Researcher: The target is a toxin from Pseudomonadota, possibly just one domain of it: MRFQYDPIKSATNLKKHRVSFADAEGALKDLLAVTVEDPDADDERRFVTVGLGSAGELLVVVWTERDDKCRLISARRATRRERKLYES

The starting binder is: MTLRERFEALRARPALKRDENRGLWHLVSQAIDILAEMEELGDGDPPMMASYRRRLRVLAKFMAPAIERSPISAEVRQQARTLLAGVRRVGAQ

The predicted pose of the binder on its target:
């Protein structure tokens, strides 16, 4: 799996959520992750993955597919409700 | 054919390669990956097998609406429904 991201979005995400996109790539590699399409996306298909980041925290990662690569859009820590889904 | 192989056949259908069905494609691909891991694991790690079954149960919850909402033919939809029933059975074991 190949990844790309906008460095500005990565920096903004780190400030806002305290989650690096490097850490978020772990969630996209997590075999036990759940990935679903975001039904509310208008222009570009978006996918939401709930999985374990490289640092061991459960993350919610929003991404899209471009040129056969995963382009990360945002990443944050999972809520208690989202964690329950992942662990159910 | 194993359940995994039947999912691979579904994924190979032209309908599943269309952009508007990419969400369903991802769900089918996740099922294939989990089933492959379960085949490889066998009886060697019961806690991990339970984790895979739990993952299949969660996956089935998302597959059901994706199968019904995707713009696929009735034939492809019925194929997917049959395989979803298989996932539910394996996840419940």
């Amino acid at each position: 799996m190949r990844f790309q991201y906008d460095p500005i979005k990565s920096a903004t995400n780190l400030k806002k959520h305290r989650v690096s996109f490097a850490d978020a790539e772990g969630a996209l590699k997590d075999l036990l992750a759940v990935t679903v399409e975001d039904p509310d996306a208008d222009d570009e298909r978006r996918f939401v993955t709930v999985g374990l980041g490289s640092a061991g925290e459960l993350l919610v990662v929003v991404w899209t597919e471009r040129d056969d690569k995963c382009r990360l859009i945002s990443a944050r820590r999972a809520t208690r409700r989202e964690r329950k889904l992942y662990e159910s | 054919m194993t359940l995994r192989e039947r999912f691979e056949a579904l994924r190979a259908r032209p309908a599943l390669k269309r952009d508007e069905n990419r969400g369903l494609w991802h769900l089918v691909s996740q099922a294939i990956d989990i089933l492959a891991e379960m085949e490889e694991l066998g009886d060697g790690d019961p806690p991990m097998m339970a984790s895979y079954r739990r993952r299949l149960r969660v996956l089935a919850k998302f597959m059901a609406p994706a199968i019904e909402r995707s713009p696929i033919s009735a034939e492809v939809r019925q194929q997917a429904r049959t395989l979803l029933a298989g996932v539910r059975r394996v996840g419940a074991q």

Modeller: The structures and binding effects described here, however plausible, are computed rather than measured.

Researcher: The first step is R55Y. In the binder's third helix, Arg55 hydrogen-bonds to the backbone of target Leu32 and Ala33 and lies against Leu32 and Val34. What does tyrosine do?

Modeller: It is predicted to weaken binding, and no reliable bound arrangement emerges. A rigid ring probably cannot reproduce arginine's reach to the backbone. The start remains the working design.

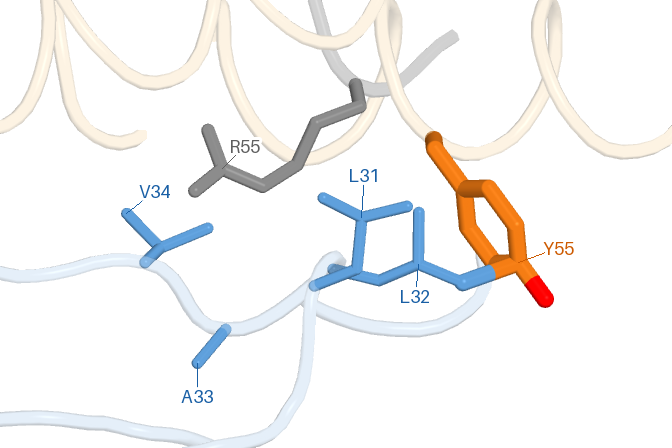
R55Y beside target Leu32, Ala33 and Val34, with the old side chain gray, the new one orange and target residues blue. Each close-up shows one of several predicted models, with close polar atoms joined by dashes; the discussion ignores those that don't recur across predictions.

Researcher: Its neighbor Arg54 hydrogen-bonds to the backbone of target Glu87 and rests against Ser88. How does R54G fare?

Modeller: It is a predicted loss, with the binder's placement uncertain. In this sequence, the arginine's contacts may help hold it in position.

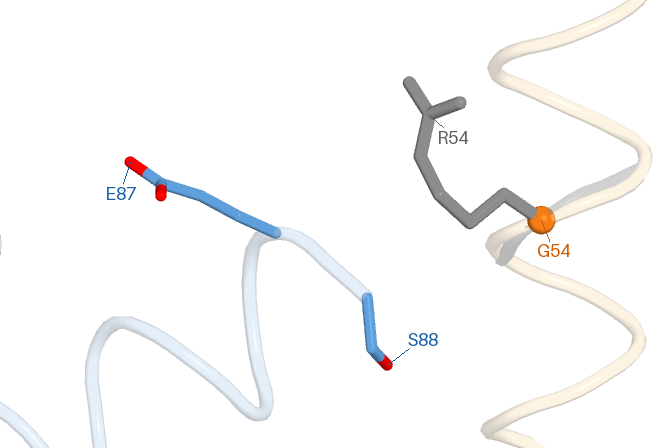
R54G overlaid on the earlier design's pose, near target Glu87 and Ser88.

Researcher: And Y52V? Binder Tyr52, on the same helix, covers target Leu31 and Leu32.

Modeller: That mutation is predicted to be damaging. Its contacts are unresolved, but valine is probably too short to cover both leucines.

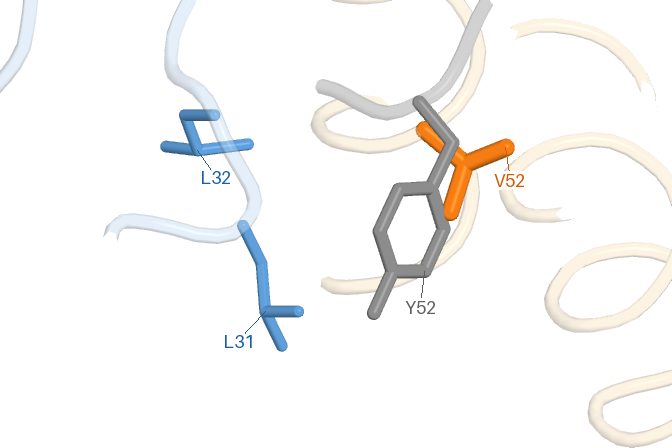
Y52V with target Leu31 and Leu32.

Researcher: In the binder's second helix, His26 sits against target Phe47 and Trp63 and hydrogen-bonds to Glu65. What about H26N?

Modeller: Binding is predicted to weaken, with no dependable model of the complex. Asparagine can form hydrogen bonds, but it lacks the ring that seems to suit this aromatic patch.

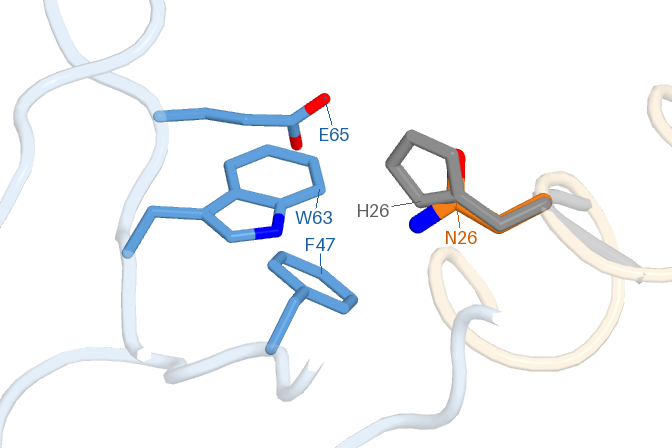
H26N overlaid on the earlier design's pose, near target Phe47, Trp63 and Glu65.

Researcher: Binder Asp19, in a loop, makes a salt bridge and a backbone hydrogen bond with target Arg45. What follows from D19P?

Modeller: It is predicted to be deleterious, and the bound geometry is unclear. Proline removes the charge and restricts the backbone, so either interaction could suffer.

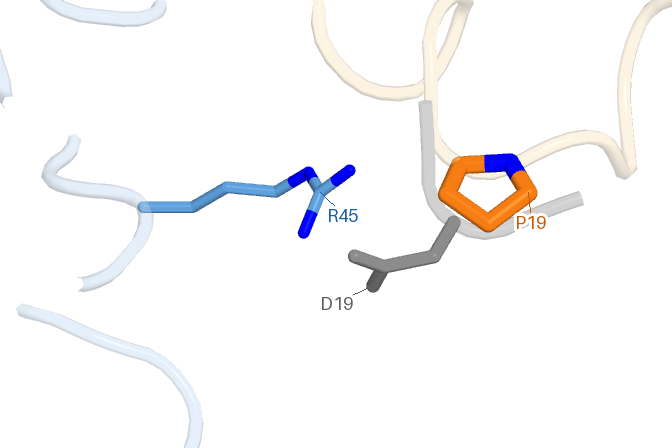
D19P with target Arg45.

Researcher: Binder Glu37, in the second helix, leans on target Leu31. How does E37W compare?

Modeller: A predicted loss, without a trustworthy placement. Although leucine generally welcomes nonpolar neighbors, tryptophan may be too bulky here.

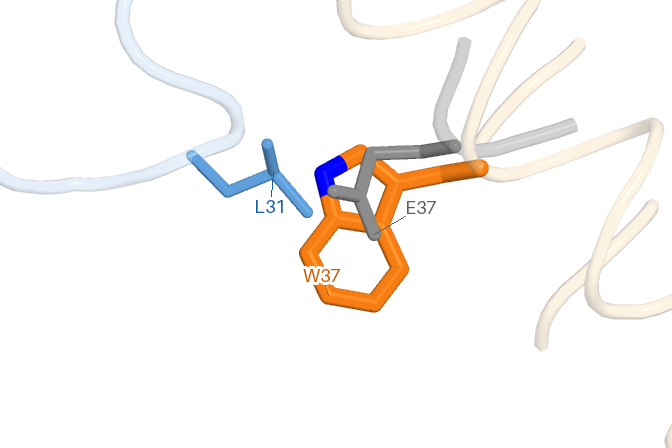
E37W with target Leu31.

Researcher: Val58, in the binder's third helix, only grazes target Val34, Leu85 and Ser88. What does V58E do?

Modeller: It is predicted to weaken binding. No clear complex forms in the model, perhaps because burying a charge beside valine and leucine is costly.

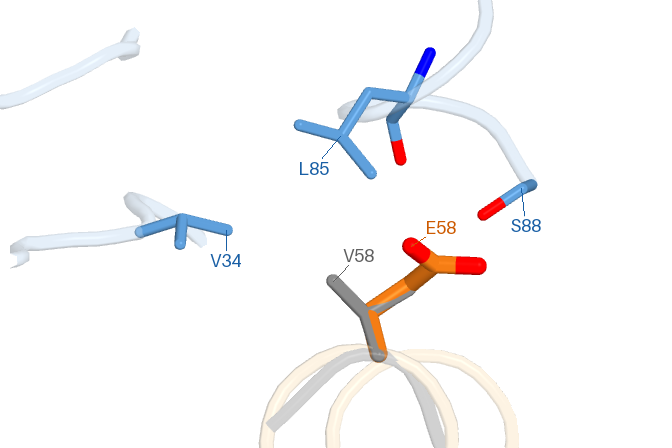
V58E overlaid on the earlier design's pose, near target Val34, Leu85 and Ser88.

Researcher: Ser51, on that helix too, has no consistent contact with the target. What about S51R?

Modeller: This is predicted to be beneficial, and it enters the working design. Arg51 brushes target Leu32 and Tyr86, while binder Arg22 loses its packing against target Glu65 but keeps their salt bridge. These small shifts do not readily explain the gain.

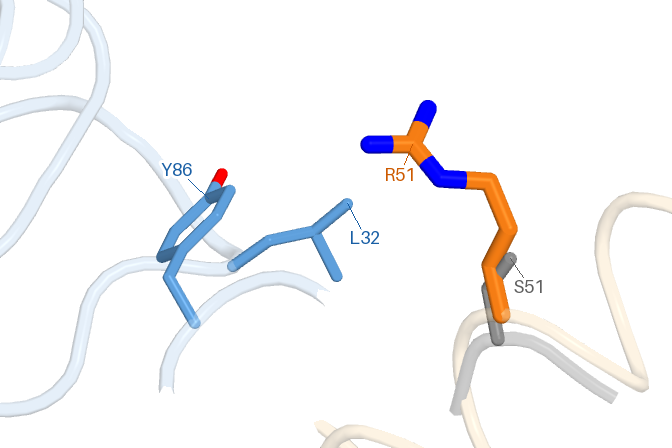
S51R with target Leu32 and Tyr86.

Researcher: Besides that salt bridge, Arg22 in the binder's second helix lies against target Phe47. How does R22E turn out?

Modeller: It is a large predicted loss, leaving no credible docking. Reversing the charge likely replaces attraction to target Glu65 with repulsion.

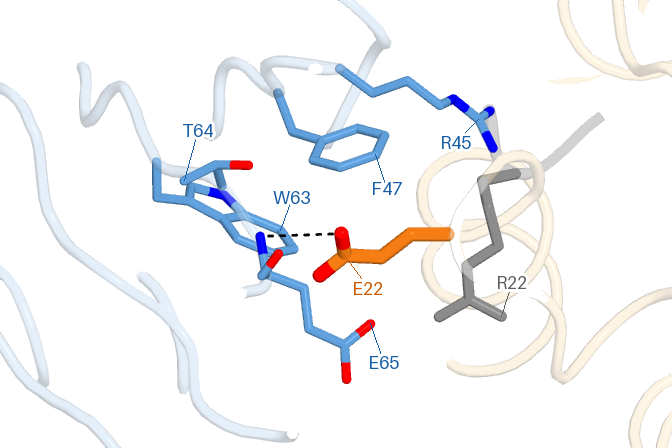
R22E with target Arg45, Phe47, Trp63 and Glu65.

Researcher: The next step, E37A, returns to the binder glutamate resting on target Leu31. What happens?

Modeller: It is predicted to strengthen binding and is carried forward with S51R. Ala37 only skims Leu31, and binder Gly23 loses its backbone hydrogen bond to the target's own Glu37. Contacts do not account for the gain, but alanine favors helices and may help by removing a charge beside leucine without adding bulk.

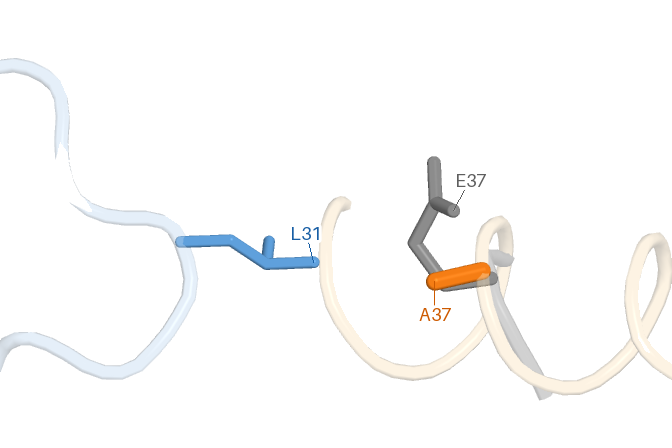
E37A with target Leu31.

Researcher: Gln30, in the binder's second helix, nestles against target Thr35 and hydrogen-bonds to its backbone. What about Q30H?

Modeller: That is predicted to be highly damaging, with no settled binding mode. Histidine probably cannot meet the target strand's backbone at the distance and angle that glutamine's flexible amide can.

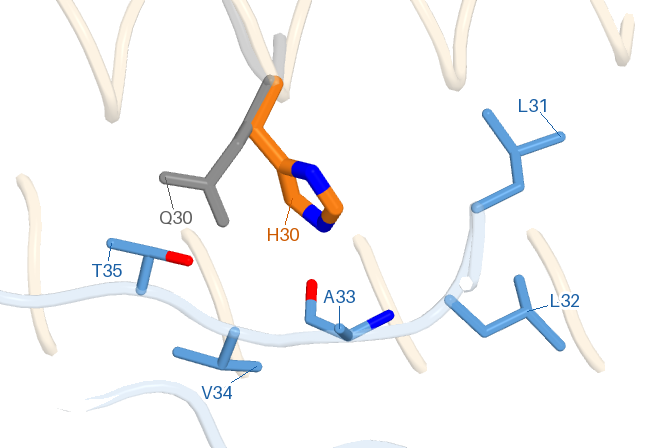
Q30H with the target stretch from Leu31 to Thr35.

Researcher: Binder Arg54 now rests on target Ser88 and hydrogen-bonds to that residue's backbone. What does R54G do in this working design?

Modeller: Here it gives a large predicted gain and is kept. Gly54 hardly reaches Ser88, but binder Val58 now settles against target Leu85, so losing the long side chain may let the helix sit closer. The same mutation was a predicted loss before S51R and E37A, suggesting that this fit depends on one or both.

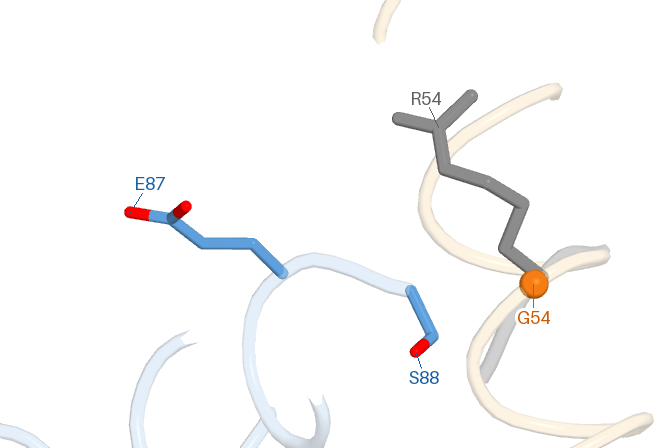
R54G with target Glu87 and Ser88.

Researcher: Binder Arg55 now hydrogen-bonds to the backbone of target Leu32 and Tyr86, and lies along both and Val34. How does R55E fare?

Modeller: Binding is predicted to weaken sharply, and the binder cannot be placed with confidence. Glutamate is shorter and cannot donate hydrogen bonds to backbone carbonyls, which is the likely problem.

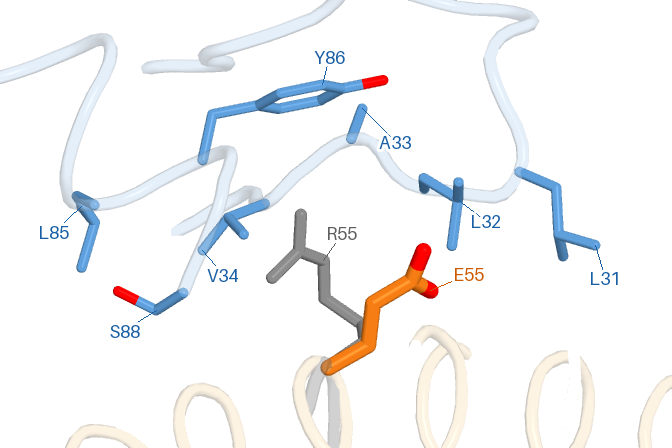
R55E overlaid on the earlier design's pose, near target Leu32, Val34 and Tyr86.

Researcher: What about A37P, at the binder alanine lightly touching target Leu31?

Modeller: It is predicted to be strongly deleterious. Pro37 still grazes Leu31, but binder Ile34 and Tyr52 lose their packing against it. Binder Asp19 gains a salt bridge to target Arg45 and binder Met48 meets target Leu32, apparently without compensating. Proline may distort the second helix and disturb the cluster around Leu31.

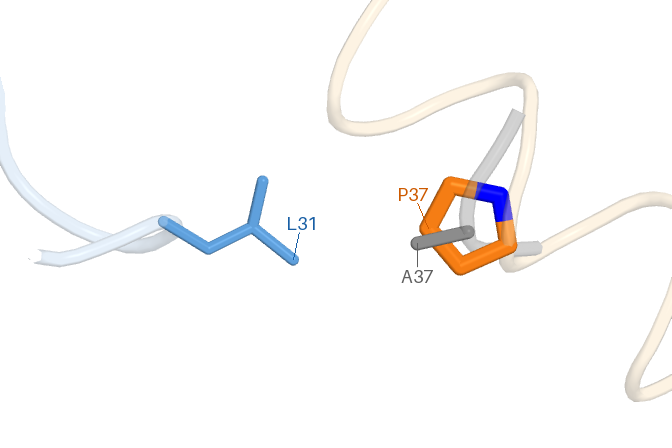
A37P with target Leu31.

Researcher: R55M puts methionine where binder Arg55 contacts target Leu32, Val34 and Tyr86. What is the result?

Modeller: A large predicted loss, with no reliable contacts to describe. Methionine is long and flexible but cannot supply arginine's hydrogen bonds, suggesting that nonpolar contact alone is insufficient.

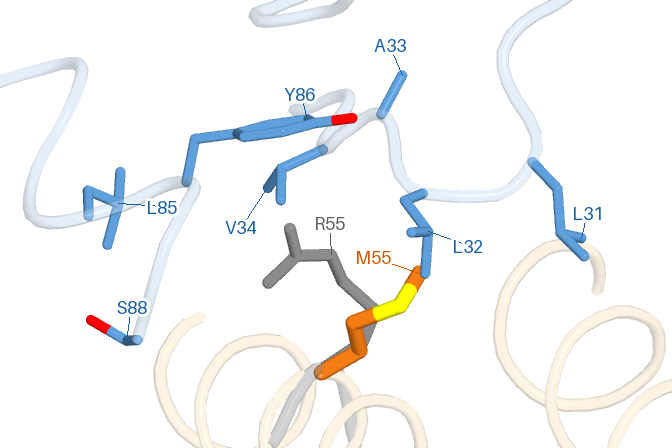
R55M overlaid on the earlier design's pose, near target Leu32, Val34 and Tyr86.

Researcher: And R55W, replacing the same arginine and its bonds to the backbone of target Leu32 and Tyr86?

Modeller: It is predicted to weaken binding greatly, again leaving the complex ill-defined. Tryptophan can donate a hydrogen bond, but its stiff ring probably cannot bridge those two stretches of the target.

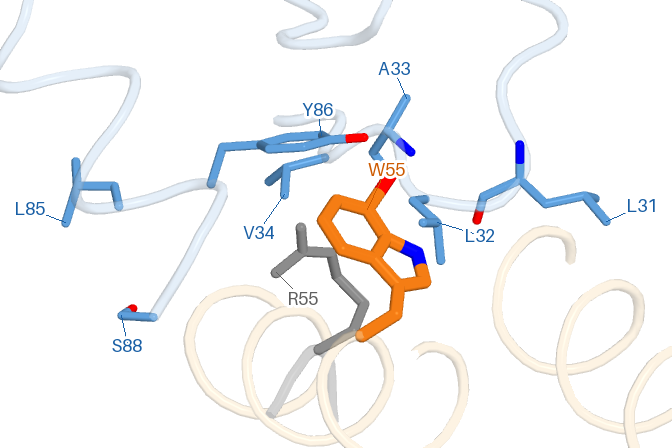
R55W with target Leu32, Val34 and Tyr86.

Researcher: Binder Arg22 currently lies against target Arg45 and Phe47 and forms a salt bridge with Glu65. What does R22Y do?

Modeller: The mutation is predicted to be severely damaging. Tyr22 contacts all three and hydrogen-bonds to Glu65, but the salt bridge is gone. Together with R22E, this suggests that positive charge matters here.

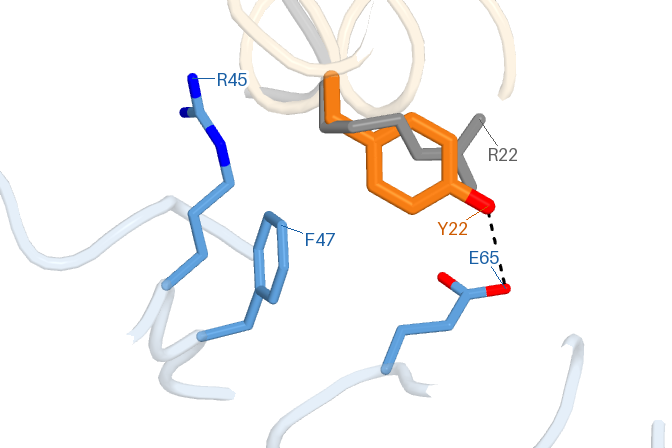
R22Y with target Arg45, Phe47 and Glu65.

Researcher: Which design comes out best overall?

Modeller: The one carrying E37A, S51R and R54G, a large predicted gain over the start with a confidently modelled interface: MTLRERFEALRARPALKRDENRGLWHLVSQAIDILAAMEELGDGDPPMMARYRGRLRVLAKFMAPAIERSPISAEVRQQARTLLAGVRRVGAQ

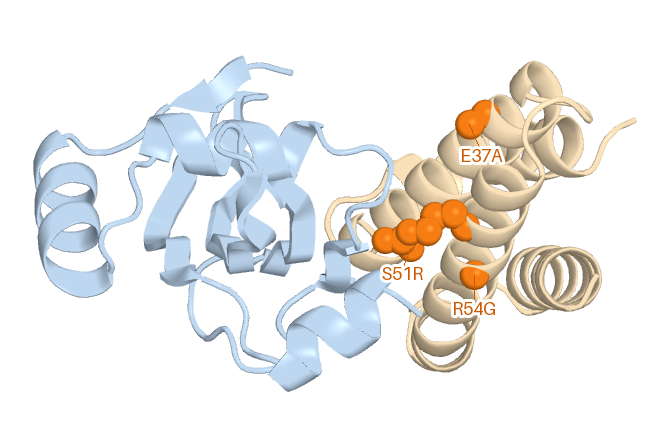
The final complex, with the target pale blue, the binder pale orange and side chains that differ from the start as orange spheres.

Researcher: What does this target want from a binder?

Modeller: The predictions favor side chains that hydrogen-bond to its backbone: binder Arg55 for target Leu32 and Tyr86, and binder Gln30 for target Thr35. Around target Phe47 and Glu65, they favor the positive charge of binder Arg22 and the polar ring of His26, with binder Asp19 bonding to target Arg45.

They also favor nonpolar cover. Binder Ile34 and Tyr52 shield the target's Leu31 and Leu32 patch, while binder Val58 and Phe62 share the surface formed by target Val34, Val36 and Leu85. Ile34 and Phe62 are never varied, so their roles rest on modelled contacts alone.

Elsewhere on the binder, the predictions prefer alanine at 37, arginine at 51 and, with those two present, glycine at 54. They argue against glutamate at 22, 55 or 58, proline at 19 or 37, a bulky ring at 37, a short side chain at 52, and trading Arg22 or Arg55 for aromatic or nonpolar bulk.